The target is deoxynucleoside kinase from the tapeworm Echinococcus. Its site is a largely hydrophobic surface of strands and a helix, bordered by loops bearing polar and charged residues.

Target sequence: MNRTFRVAVEGNIGCGKSTFLNYFKELSPNIQVSPETIELWTDVNGFKLFEAYYADPNRWSATFQSQVMVTAFKRQAEIQTAPVQLFERSINGCRHCFVEVLLRNNRISEEDVKVYDKFYEWGMSMPIFQLDLIVYLRCSPEICAERIRKRDRRGESAISMSPRERK

The starting design is a 66-residue minibinder with five strands: EDYGMEGLREGPAPDPNTVVLEFHLRDEDSGEYYTLRLYIDLSDLSYYRLELYDEDGNLVESYDSQ

All structures and binding outcomes here are computed predictions, and none has been measured in an assay.

## Candidate 1: Glu1Arg/Asp2Arg

Two acidic residues at the binder's N-terminus become arginine. Glu1 grazes target Arg138, while Asp2 rests against Arg138 and Cys139 and hydrogen-bonds to the Cys139 backbone. The candidate comes out behind in the prediction. In a shifted pose, Arg1 makes a backbone hydrogen bond with Cys139, but Arg2 keeps only faint contact. Added positive charge probably suits the neighbourhood of Arg138 poorly.

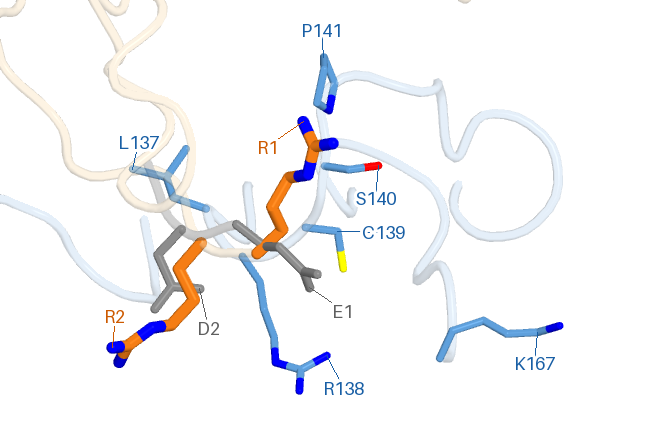
Glu1Arg/Asp2Arg, with old side chains in gray, new ones in orange and target residues, including Arg138 and Cys139, in blue. Throughout, dashed lines are the polar contacts of just the one model drawn; the description keeps to bonds found in a majority of the models.

## Candidate 2: Leu42Lys

Lysine replaces Leu42, a binder loop residue lying against target Pro83. The prediction puts this candidate far behind. Lys42 still reaches Pro83, but the pose shifts, parting binder Leu38 from target Val7 and binder Tyr48 from target Phe5 and Leu133. Leucine's compact hydrophobic shape may help seat the adjoining strands.

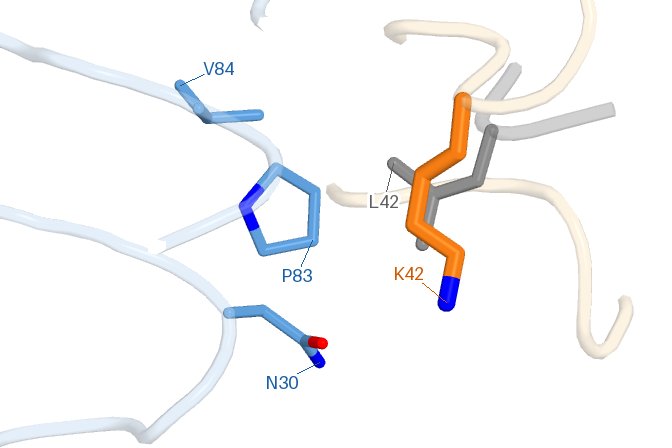
Leu42Lys beside target Asn30, Pro83 and Val84.

## Candidate 3: Glu32His/Leu42Ala

Binder Glu32, in strand 3, sits near the like-charged target Glu165, and Leu42 touches target Pro83. With histidine and alanine in their places, the candidate comes out far behind. No reliable binding pose emerges. Losing leucine's bulk is a plausible cause, although the two edits cannot be separated.

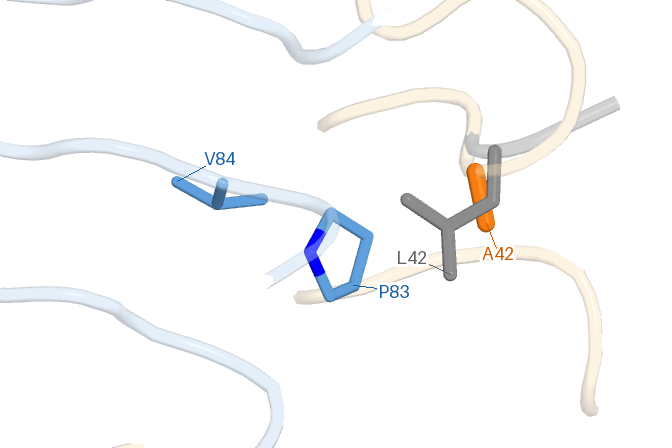
Leu42Ala laid onto the earlier design's pose, with target Pro83 and Val84.

## Candidate 4: Arg9Gln

Arg9, in binder strand 1, only brushes target Leu27. Glutamine comes out about level and is not kept. Gln9 has no consistent target contact, and although binder Leu8 picks up target Phe20, the charge at position 9 seems to matter little.

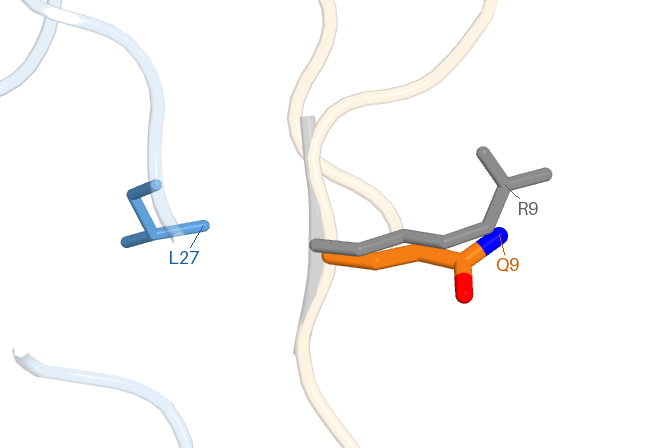
Arg9Gln beside target Leu27.

## Candidate 5: Tyr3Arg/Ser65Met

Binder Tyr3, in strand 1, pairs its backbone with target Leu137 and lies against Leu137 and Pro163. Ser65, near the binder's C-terminus, has no regular partner. The double edit falls far behind in the prediction, and the binder cannot be placed with confidence. Tyrosine's contacts make its loss the likelier cause, though neither edit is tested alone.

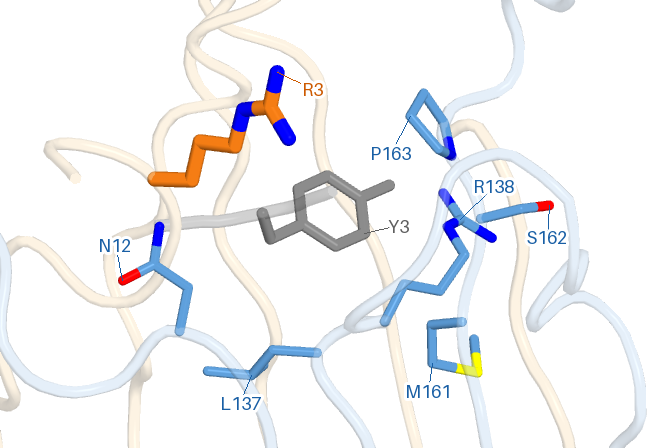
Tyr3Arg laid onto the earlier design's pose, near target Leu137 and Pro163.

## Candidate 6: Gly4Thr

Gly4, in binder strand 1, makes only glancing contact with target Asn12. Threonine comes out ahead in the prediction, and this candidate becomes the working design. Thr4 hydrogen-bonds to Asn12 and sits against both it and target Cys15, while the pose shifts and binder Leu50 leaves target Met161. Replacing flexible glycine probably steadies the strand and offers this target loop a polar partner.

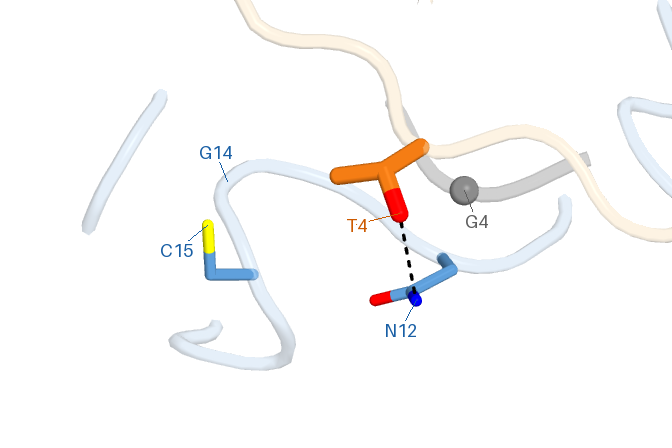
Gly4Thr with target Asn12, Gly14 and Cys15.

## Candidate 7: Tyr3Gln

In the working design, Tyr3 rests on target Leu137 and shares a backbone hydrogen bond with it. Glutamine leaves the candidate far behind. The pose shifts, Gln3 merely skims its surroundings, and binder Thr4, Leu8 and Glu10 each lose some packing. Glutamine could in principle form the same backbone bond, so the aromatic ring likely holds the strand in position.

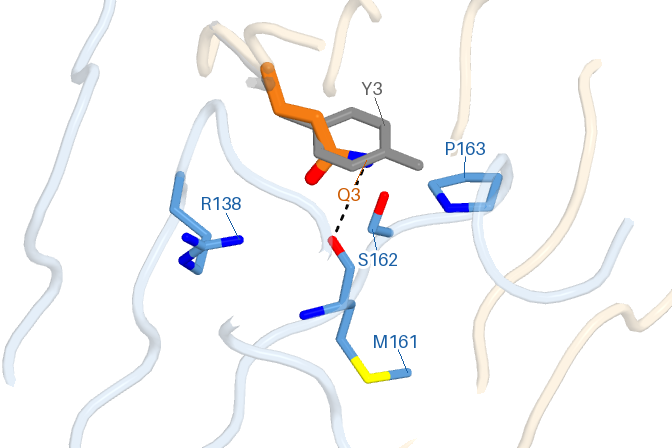
Tyr3Gln, with the old binder laid onto the new pose, near target Arg138, Met161 and Pro163.

## Candidate 8: Arg9Gln

This edit recurs with binder Thr4 present and Arg9 still at the fringe of target Leu27. The prediction is essentially unchanged, and arginine stays. Gln9 touches Leu27 just as lightly, and a new contact between binder Met5 and target Val9 brings no evident benefit.

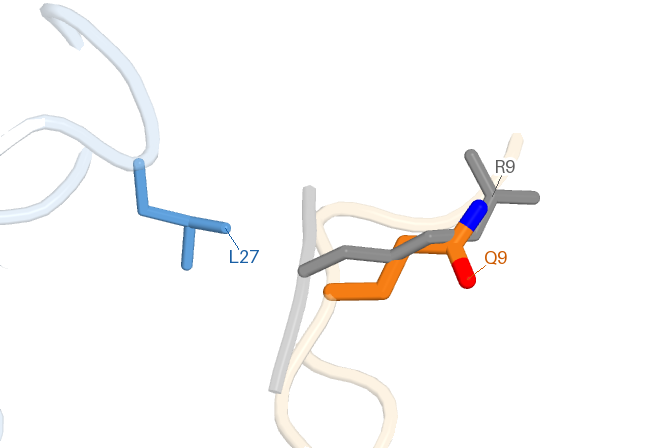
Arg9Gln next to target Leu27.

## Candidate 9: Glu6Tyr

Tyrosine replaces Glu6 of binder strand 1, which grazes target Phe20. The candidate finishes roughly even and is set aside. Tyr6 engages Phe20 no more closely, suggesting that it is poorly placed for aromatic stacking. Elsewhere, binder Glu28 loses its hydrogen bond to target Asn12, and binder Glu61 leaves target Met161.

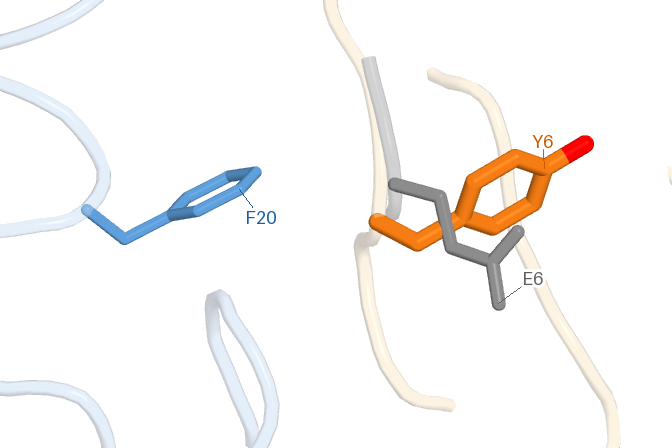
Glu6Tyr beside target Phe20.

## Candidate 10: Thr4Met/Leu25Met

Binder Thr4 hydrogen-bonds to target Asn12 and touches Cys15, while binder Leu25, in strand 2, meets target Leu137. With methionine at both positions, the candidate comes out behind. Met25 retains Leu137, and Met4 lies against Asn12 without the hydrogen bond or the Cys15 contact. A nonpolar residue may suit this loop less well, but either edit could be responsible.

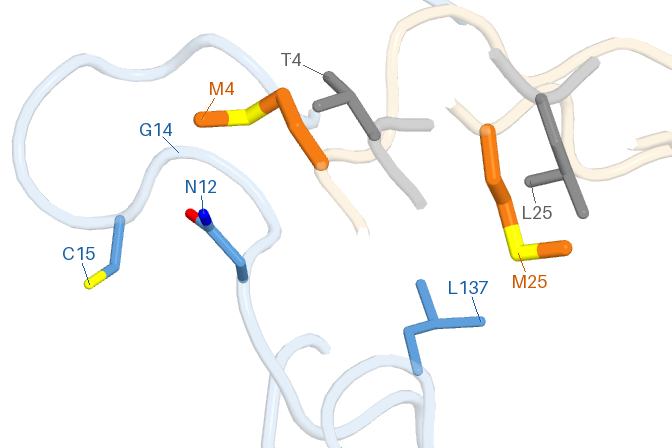
Thr4Met/Leu25Met with target Asn12, Cys15 and Leu137.

## Candidate 11: Thr4Gln

Glutamine replaces binder Thr4, the partner of target Asn12 and Cys15. The two come out about level, so threonine remains. In a shifted pose, Gln4 only brushes target Asn12, Ile13 and Gly14, and binder Met5 loses a backbone hydrogen bond to Gly14. Threonine's particular contacts thus appear dispensable when this other polar residue takes its place.

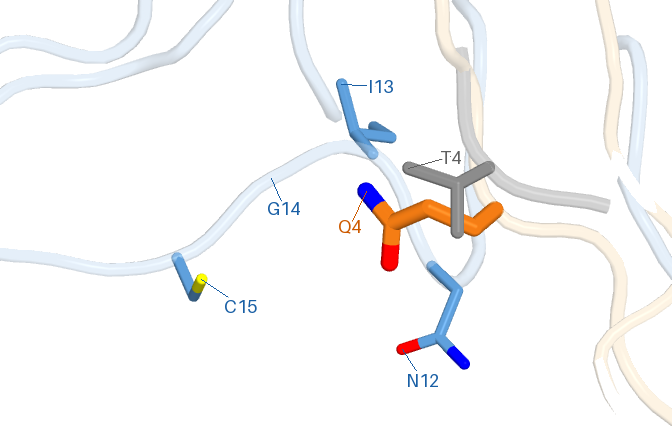
Thr4Gln with target Asn12, Ile13, Gly14 and Cys15.

## Candidate 12: Tyr48Ile/Leu50Thr

Both edits lie in binder strand 4, where Tyr48 covers target Phe5 and Leu133 and Leu50 now lacks a stable contact. The prediction places the pair behind. The pose shifts, with Ile48 disengaged, Thr50 meeting target Ile159 and binder Tyr47 reaching Phe5. These gains may not offset the missing ring at position 48, although its effect is not isolated.

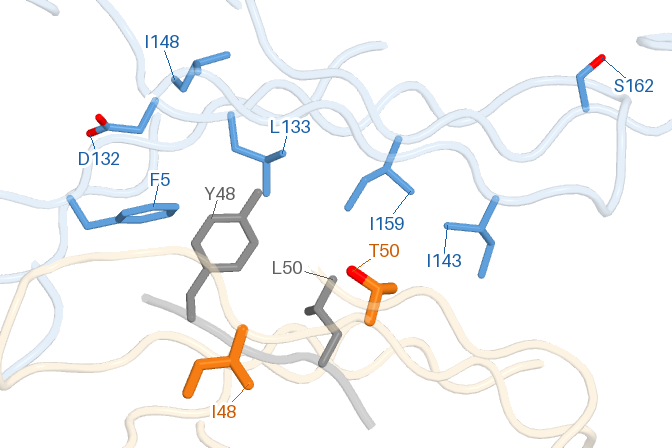
Tyr48Ile/Leu50Thr near target Phe5, Leu133 and Ile159.

## Candidate 13: Leu21Trp/Leu52Trp

Binder Leu21, in strand 2, nestles against target Ile31 and Leu86, whereas binder Leu52, in strand 4, has no lasting contact. The double tryptophan candidate comes out far behind. It adopts a different pose, with Trp21 on target Leu27, Ser28 and Ile31 and Trp52 unengaged. Crowding at position 21 is a reasonable explanation, though Trp52 may contribute.

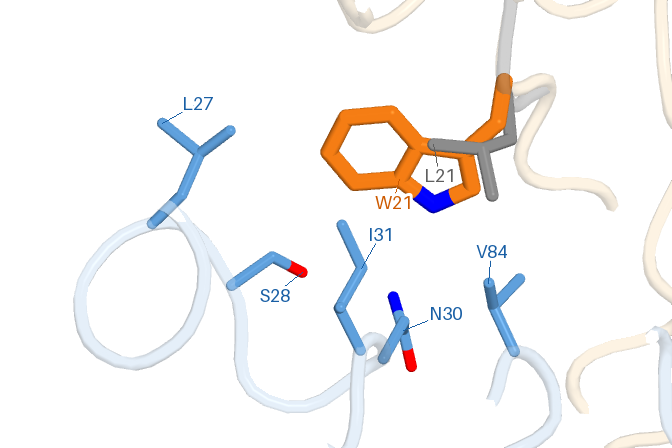
Leu21Trp, with the old binder laid onto the new pose, near target Leu27, Ser28 and Ile31.

## Candidate 14: Leu38Val/Tyr47Arg

Leu38, in binder strand 3, contacts target Val7 and Leu133, while Tyr47, in binder strand 4, has no consistent partner. Together the edits come out ahead in the prediction, and both enter the working design. Val38 keeps only Leu133, and Arg47 does not engage the target, so their contacts do not explain the gain. Valine's preference for strands might help, but neither edit can be credited alone.

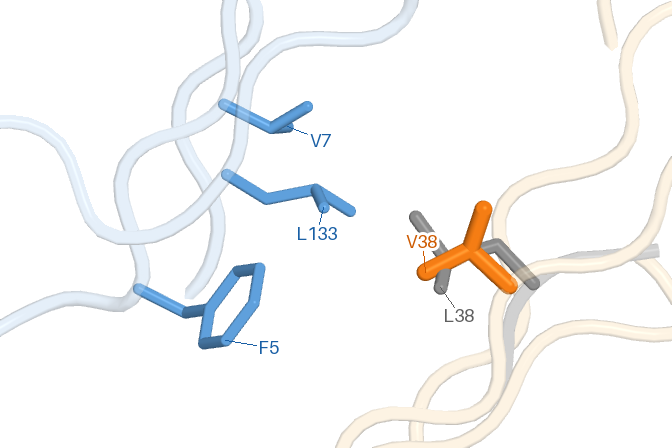
Leu38Val with target Phe5, Val7 and Leu133.

## Candidate 15: Leu42Phe

Phenylalanine replaces binder Leu42, the loop residue against target Pro83. This candidate lands far behind, even though Phe42 also reaches the target's Met1, Thr4 and Val84. Contacts alone do not account for that. Taken with the lysine and alanine variants, it suggests that leucine's size and shape matter alongside its hydrophobicity.

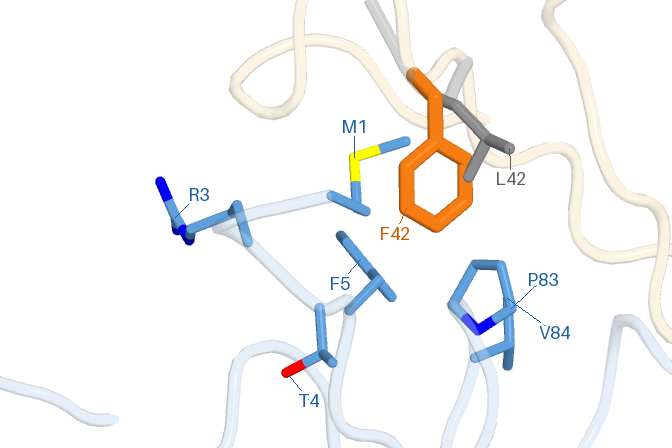
Leu42Phe among target Met1, Thr4, Pro83 and Val84.

## Candidate 16: Glu10Pro

Glu10, in binder strand 1, hydrogen-bonds to target Ser28 and Asn30 and leans on Ser28 and Ile31. Proline comes out far behind in the prediction. Pro10 touches target Glu26 and Leu27 instead, and binder Thr4 and Met5 also lose contacts. Proline cannot make glutamate's side-chain hydrogen bonds and probably distorts the strand.

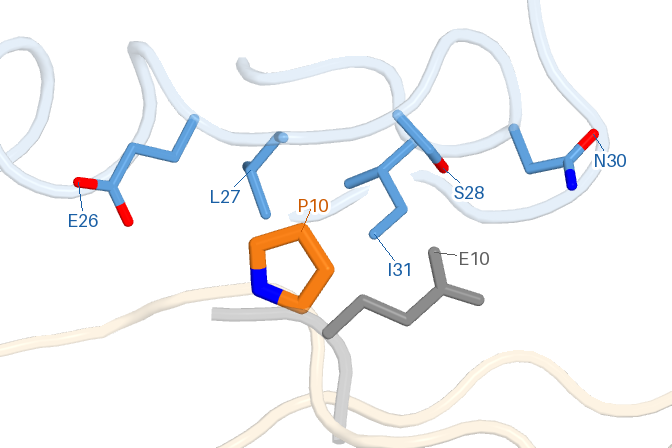
Glu10Pro near target Glu26, Leu27, Ser28 and Asn30.

## The final design and the target's preferences

The best design overall is candidate 14, which carries Gly4Thr/Leu38Val/Tyr47Arg and comes out far ahead of the start, with a confidently predicted interface.

Final sequence: EDYTMEGLREGPAPDPNTVVLEFHLRDEDSGEYYTLRVYIDLSDLSRYRLELYDEDGNLVESYDSQ

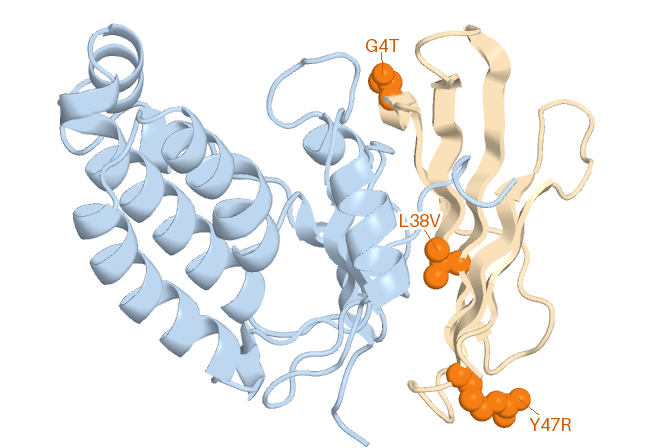
The final complex, with the target pale blue, the binder pale orange and the side chains of Gly4Thr/Leu38Val/Tyr47Arg as orange spheres.

The predictions favor a binder whose first strand is secured by backbone hydrogen bonds, from Tyr3 to target Leu137 and from Met5 to target Asn12 and Gly14. Along that strand they prefer an aromatic ring at position 3, polar threonine or glutamine at 4 and hydrogen-bonding glutamate at 10, while positions 6 and 9 tolerate the edits tried. Binder Asp2 and Glu61 add modelled salt bridges to target Arg138 and Arg166, respectively.

Across the hydrophobic surface, the predictions favor medium-sized aliphatic residues, with binder Leu21 on target Ile31 and Leu86 and binder Leu42 on target Pro83, together with the ring of binder Tyr48 over target Phe5 and Leu133. Binder Val38 and Arg47 are supported only as a pair. The predictions argue against glutamine at binder position 3, proline at 10, and lysine or phenylalanine at 42. Paired edits also caution, less certainly, against N-terminal arginines, tryptophan at 21 and removing the ring at 48.